The target was an EthD domain-containing protein from Sphingomonas: MIVVSVMYGPDARFDEDYYLATHMPLVRERWHGLLSDARVLKGLPAPDGAKPAYQIMAELTFPSPAELQQAMGGPHAAEIMADIANFTDARPVMQVSSLID

The starting design was an 82-residue minibinder: QEEEAERYFFEWAIDLYMEFMEFFRNFMKQMIEMFGEDDEEARREYEQALEEFENKLEEMEEMMEEMEEEEEEEEERERRRQ

Folding the sequences together gives this model.
């Protein structure tokens, strides 16, 4: 299992309602059959009140590099990425991880 | 002004897409180097994914070149009509 984390910094404008009601449903629909799971995490302040490193993180889980390639190199990736401008002006940060449990 | 904004967002989206594609291409390369002879099936999966990413990037570059040529030809034709 390969997890792609898509993370948005704490200082950018971020429309959570659009993200949850429109963007993430679009992602799940367009990459149906490719994603094993798709989760959204909201960053919480540190105990001392400091902002989290990321205000929003999406965790997109793929069964193998084949599904990841079919998603990111497929016919829907440009549409999904263009939709990012509708909820934030941040350039997302990405990390690829494997599930180890 | 509306047309300029739409072109700017389109270029922004293409730029972001290319950045993501480059990121994943490099990730596949790193994974291939990490797998040894003991894990041939996994390495082959990443090699296939890498090949597909490289093919898609090449297609995008060709498409962008064709769009630039068509835009230049259209501008030249319009200039001649004036």

The site spanned helices and strands of the target. Leu68, Met72, Met81, Met94 and Val96 formed a greasy patch, with polar Gln69 and positively charged Arg91 alongside, and the binder laid two helices against it. All structures and binding effects here were computed, not measured. Each design was compared with the parent sequence, meaning the best binder so far, and only improvements were carried forward.

The first design put valine in place of Glu71, a second-helix residue with no steady target contact. The predicted effect on binding, judged against the parent sequence, was neutral. Valine made no steady contact either, which probably explained the indifference.

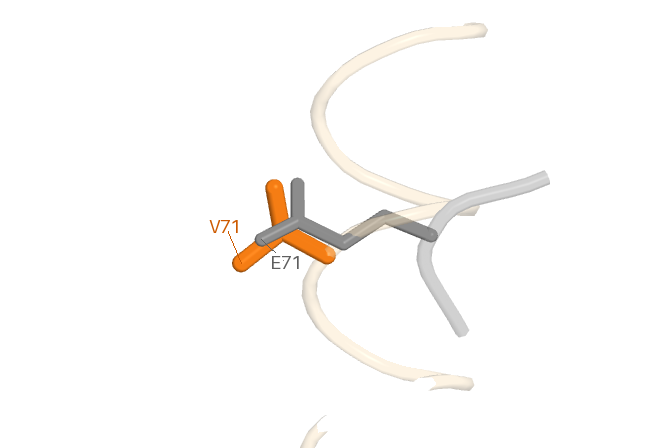
Valine in place of Glu71, with the old side chain gray and the new one orange; target residues, otherwise blue, are too distant to appear. Only one of the repeated predictions is pictured each time, with dashes for its possible hydrogen bonds; the description keeps to bonds found in a majority of the models.

Next came histidine in place of Phe27, which rested on the target's Val96 from the first helix. Predicted affinity went up, and this design became the parent sequence. Histidine kept the same contact, so the gain had no obvious source, though a smaller, more polar ring may have suited the spot.

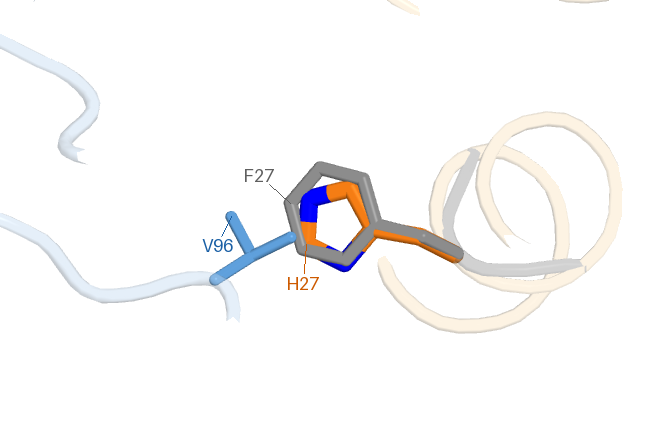
Histidine in place of Phe27, beside the target's Val96.

On the second helix, valine went in place of Phe53, which lay against the target's Gln69 and Met72. This binder was predicted to engage the target far less tightly than the parent sequence did. No reliable bound arrangement emerged, perhaps because valine could not fill the ring's space.

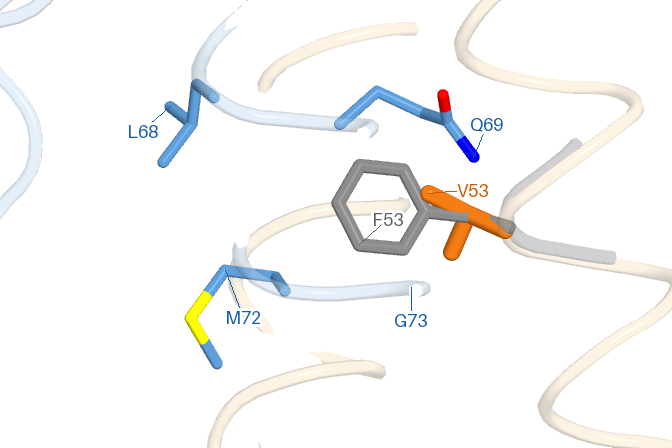
Valine in place of Phe53, with the target's Leu68, Gln69, Met72 and Gly73.

Valine was also tried in place of Phe24, a first-helix residue nestled among the target's Val4, Leu68, Met72, Met94 and Val96. The computed effect on binding was a large reduction. Of those partners, valine reached only Leu68. New contacts elsewhere apparently could not replace a ring that bridged the target's helix and strands.

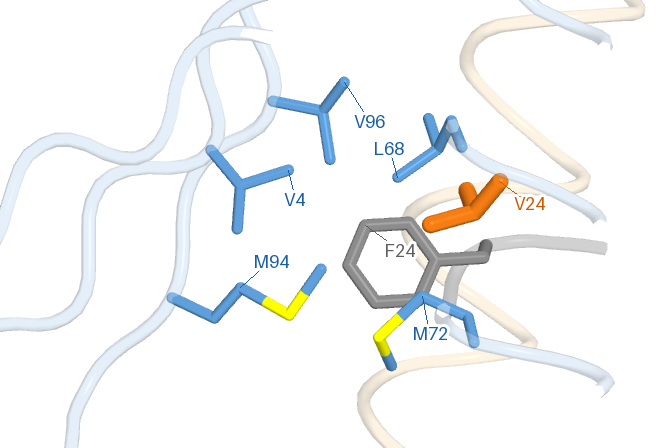
Valine in place of Phe24, among the target's Val4, Leu68, Met72, Met94 and Val96.

Another design had leucine in place of Tyr17, which touched the target's Ala77, Ala78 and Met81 from the first helix and hydrogen-bonded to its Met72 backbone. Predicted affinity stayed about level, and the mutation was not kept. Leucine lost the hydrogen bond but preserved the packing, while the binder's Ala13 and Leu16 gained contact with the target's Met81, possibly compensating.

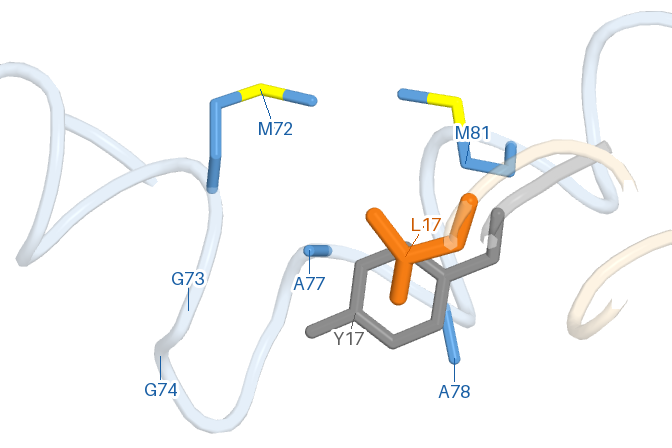
Leucine in place of Tyr17, near the target's Met72, Ala77, Ala78 and Met81.

Tyrosine in place of Phe53 added a hydroxyl to the ring that met the target's Gln69 and Met72. The resulting binder was modelled as holding on far less tightly than the parent sequence. It could not be placed with confidence, and the spot may have lacked room or a partner for the hydroxyl.

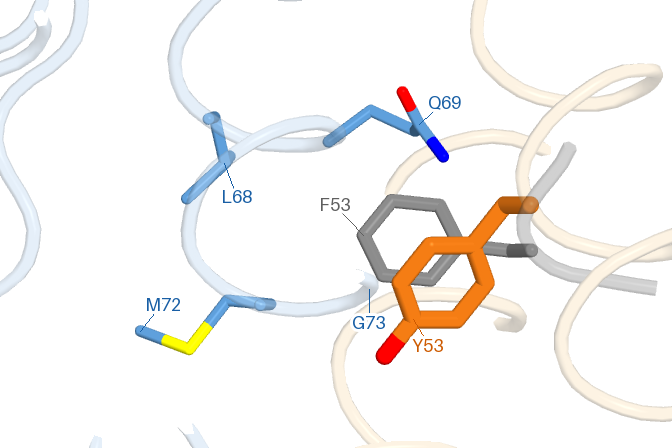
Tyrosine in place of Phe53, with the target's Leu68, Gln69, Met72 and Gly73.

One helical turn away, lysine went in place of Ala49, which sat against the target's Pro65 and Gln69. The effect on predicted binding was a steep drop. The complex was left uncertain, but a long, charged side chain plausibly crowded a space that had suited a methyl group.

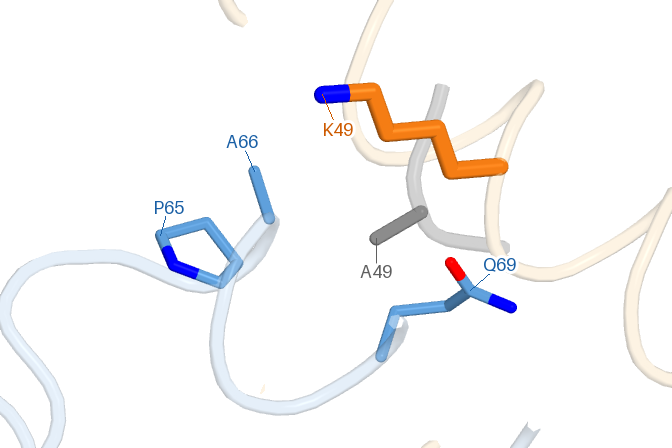
Lysine in place of Ala49, overlaid on the earlier design's pose beside the target's Pro65, Ala66 and Gln69.

Leucine in place of Tyr17 returned, now with aspartate in place of Phe23 on the same helix. The tyrosine had touched the target's Met72, Ala77, Ala78 and Met81, and the phenylalanine its Met94 and Val96. Computed affinity fell sharply, and no dependable pose was found. Since the leucine alone had been neutral, the likely cause was aspartate, which brought a charge to a greasy surface.

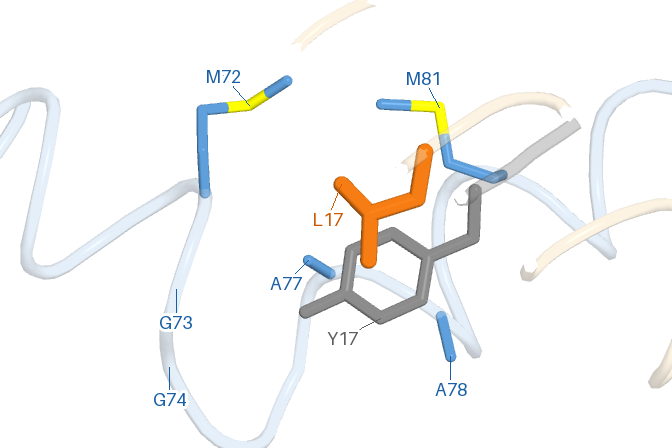
Leucine in place of Tyr17, shown with the target's Met72, Ala77, Ala78 and Met81.

A further pair put arginine in place of Glu19, which formed a salt bridge with the target's Arg91, and leucine in place of Phe23, which covered its Met94 and Val96. This binder was expected to engage far less tightly than the parent sequence. Leucine retained both partners, but arginine, while touching the target's Arg91 and Met94, set two positive charges close together. Repulsion was a plausible cause, although neither mutation was tested alone.

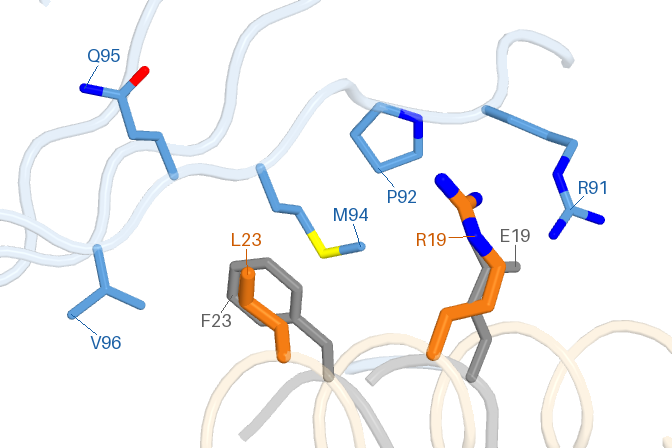
Leucine in place of Phe23 and arginine in place of Glu19, with the target's Arg91, Met94 and Val96.

Isoleucine in place of Phe23 then came with phenylalanine in place of Glu45. The old ring lay over the target's Met94 and Val96, while the second-helix glutamate only grazed its Ser64 and Pro65. The predicted effect on binding was a large reduction. With no trustworthy structure, the loss could not be assigned to either mutation.

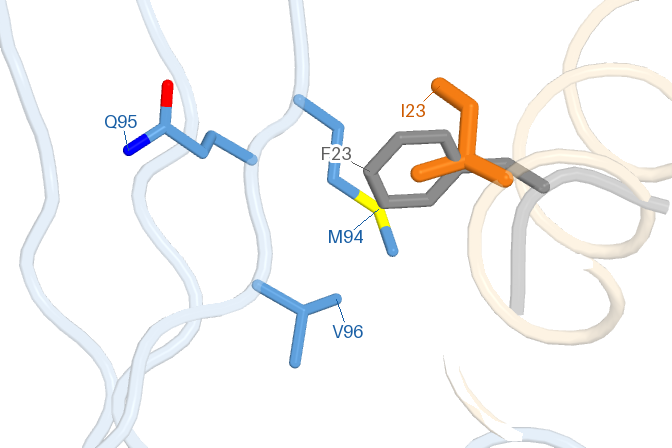
Isoleucine in place of Phe23, beside the target's Met94, Gln95 and Val96.

The next design carried histidine in place of Phe20, a first-helix ring pressed against the target's Met81, Pro92 and Met94. Predicted affinity went down. Histidine held both methionines but lost the proline, and the binder's Tyr17 lost its hydrogen bond. This nonpolar setting seemed to prefer the greasier ring.

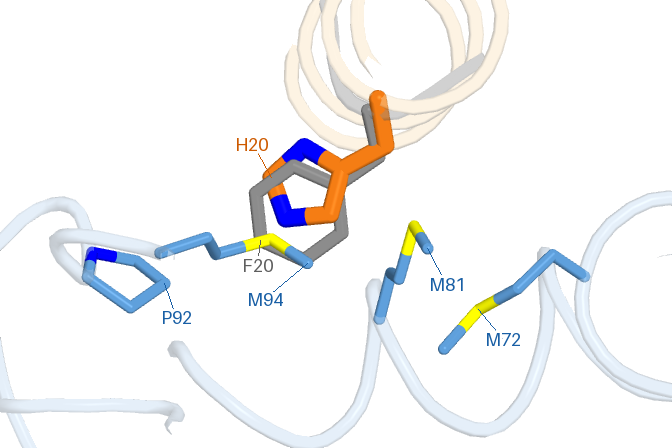
Histidine in place of Phe20, among the target's Met72, Met81, Pro92 and Met94.

Proline went in place of His27, the neighbor of the target's Val96. The binder bearing it was predicted to engage far less tightly than the parent sequence. Its position on the target was unresolved; proline cannot donate a backbone hydrogen bond and probably disturbed the first helix.

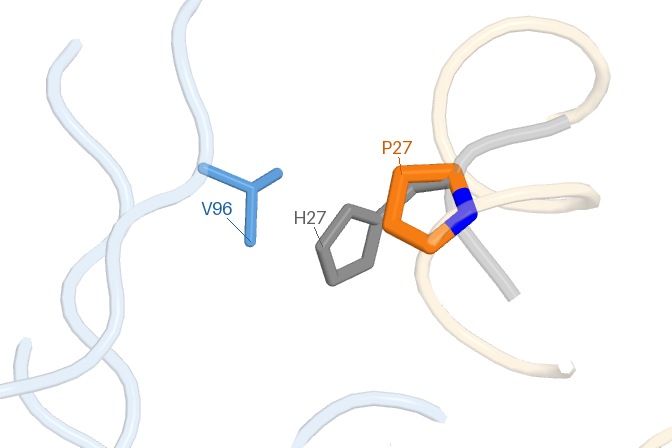
Proline in place of His27, beside the target's Val96.

Tyrosine in place of Phe9, which touched the target's Ala82 and Ala85 from the first helix, was combined with isoleucine in place of Glu45, which brushed its Ser64 and Pro65. The computed effect on binding was neutral, so neither was kept. Tyrosine touched only the target's Ala85, while isoleucine settled onto its Pro65. Both positions may have been tolerant, or the changes may have cancelled.

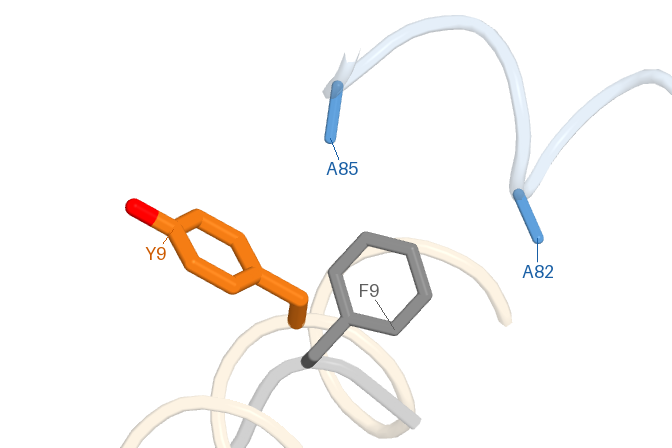
Tyrosine in place of Phe9, with the target's Ala82 and Ala85.

Methionine in place of Phe23 offered a flexible chain where the ring had covered the target's Met94 and Val96. Modelled affinity declined. Of that pair, methionine kept only Met94, suggesting that greasiness was not enough and that a broad ring helped span the strand surface.

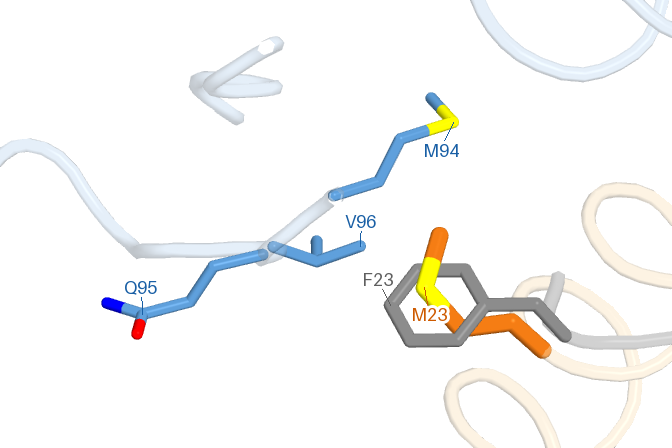
Methionine in place of Phe23, beside the target's Met94, Gln95 and Val96.

On the second helix, tyrosine went in place of Lys56, which leaned on the target's Gly73. This binder was computed to hold the target far less tightly than the parent sequence did. No convincing complex emerged to explain why, though a rigid ring may have fitted poorly so near the target's backbone.

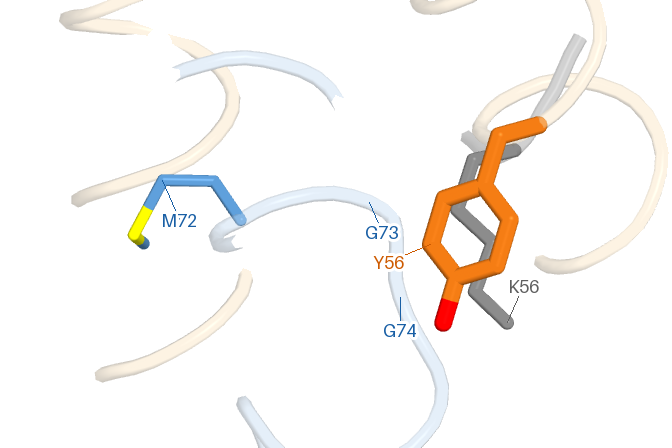
Tyrosine in place of Lys56, near the target's Met72, Gly73 and Gly74.

Valine in place of Ala49 was paired with methionine in place of Phe53. The alanine had met the target's Pro65 and Gln69, and the phenylalanine its Gln69 and Met72. The predicted effect on binding was a reduction. Valine preserved alanine's contacts, whereas methionine lost the target's Met72. That fitted a preference for phenylalanine, but valine's extra bulk could also have contributed.

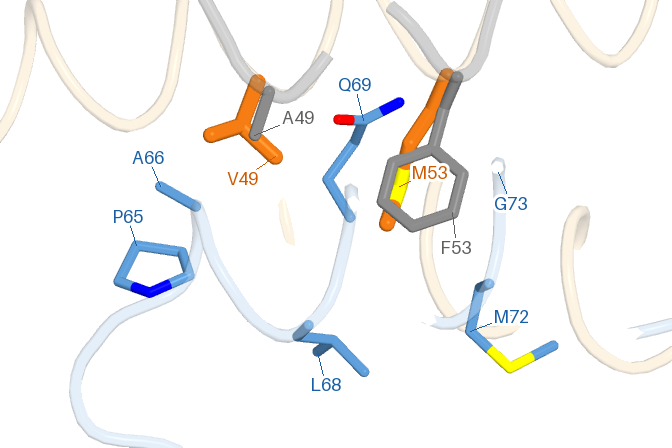
Valine in place of Ala49 and methionine in place of Phe53, with the target's Pro65, Gln69 and Met72.

Another second-helix design put leucine in place of Glu52, which lay along the target's Gln69. Predicted affinity rose, and this became the parent sequence, with His27 retained. Leucine touched the same glutamine and perhaps suited its carbon stem better than a charged residue had. Elsewhere, the binder's Tyr17 gained packing against the target's Met72, while the binder's Ala49 lost touch with the glutamine.

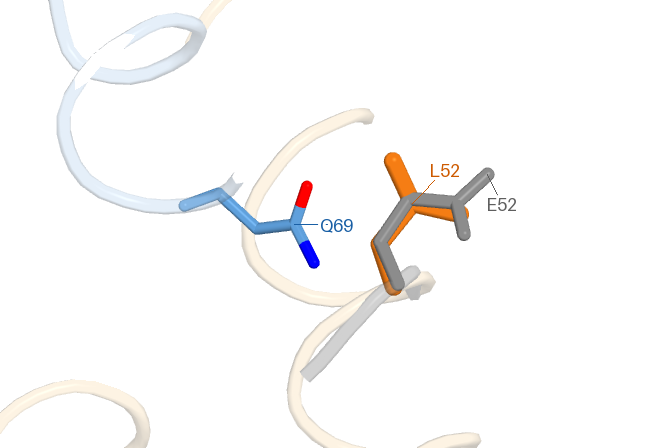
Leucine in place of Glu52, beside the target's Gln69.

Phenylalanine in place of the new Leu52 enlarged the side chain facing the target's Gln69. The binder was predicted to engage far less tightly than the parent sequence. The ring reached the target's Gly73 as well, but the binder's Tyr17, Met21 and Ala49 lost contact with the target's Ala78, Gly73 and Pro65, respectively. The added bulk may have pried its neighbors away.

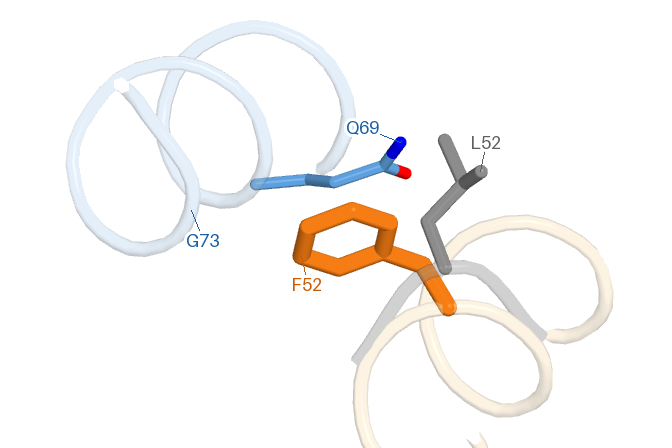
Phenylalanine in place of Leu52, with the target's Gln69 and Gly73.

On the first helix, leucine in place of Trp12 came with alanine in place of Leu16. The tryptophan had covered the target's Ile84 and Ala85, and the old leucine its Arg91 and Pro92. The predicted effect on binding was an improvement, and both mutations were kept. The new Leu12 and Ala16 only skimmed the target's Ala82 and Arg91, respectively. However, the binder's Glu2 and Glu6 now reached the target's Pro75, and the binder's Phe9 met the target's Ala78, while the binder's Tyr17 and Phe20 let go of the target's Met72. Smaller side chains may have let the helix settle differently, though neither mutation could be credited alone.

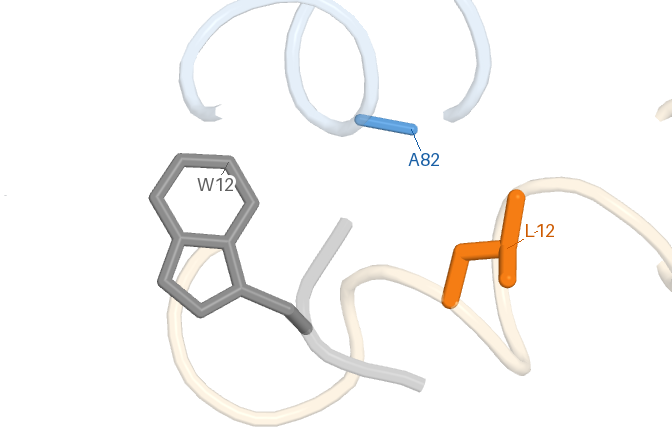
Leucine in place of Trp12 near the target's Ala82, with the old binder overlaid on the new pose.

That design, carrying Leu12, Ala16, His27 and Leu52, was the best overall and was predicted to bind far better than the starting one, with a confidently modelled interface. Its sequence was: QEEEAERYFFELAIDAYMEFMEFFRNHMKQMIEMFGEDDEEARREYEQALELFENKLEEMEEMMEEMEEEEEEEEERERRRQ

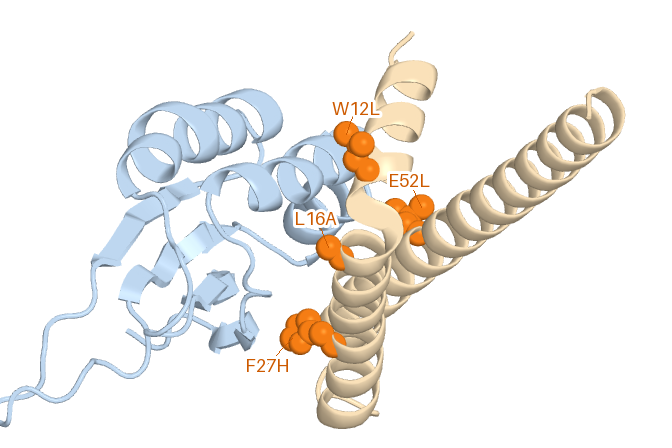
The whole final complex, with the target pale blue, the binder pale orange and side chains that differ from the start as orange spheres.

For this target, the predictions favored a core of binder phenylalanines: Phe24 bridging the target's helix and strands, Phe20 against its Met81, Pro92 and Met94, Phe23 across its Met94 and Val96, and Phe53 on its Gln69 and Met72. Every design that replaced one of these rings fared worse, even with a substitute as similar as tyrosine at position 53.

Around that core, they favored histidine at binder position 27, leucine at 52, and leucine and alanine together at 12 and 16, while position 17 accepted tyrosine or leucine. They also supported keeping the binder's small Ala49, its flexible Lys56 and, less certainly, its Glu19 opposite the target's Arg91. The things to avoid were proline within the first helix, phenylalanine at 52, tyrosine at 56 and, probably, any charge on the greasy patch or a positive one facing the target's Arg91.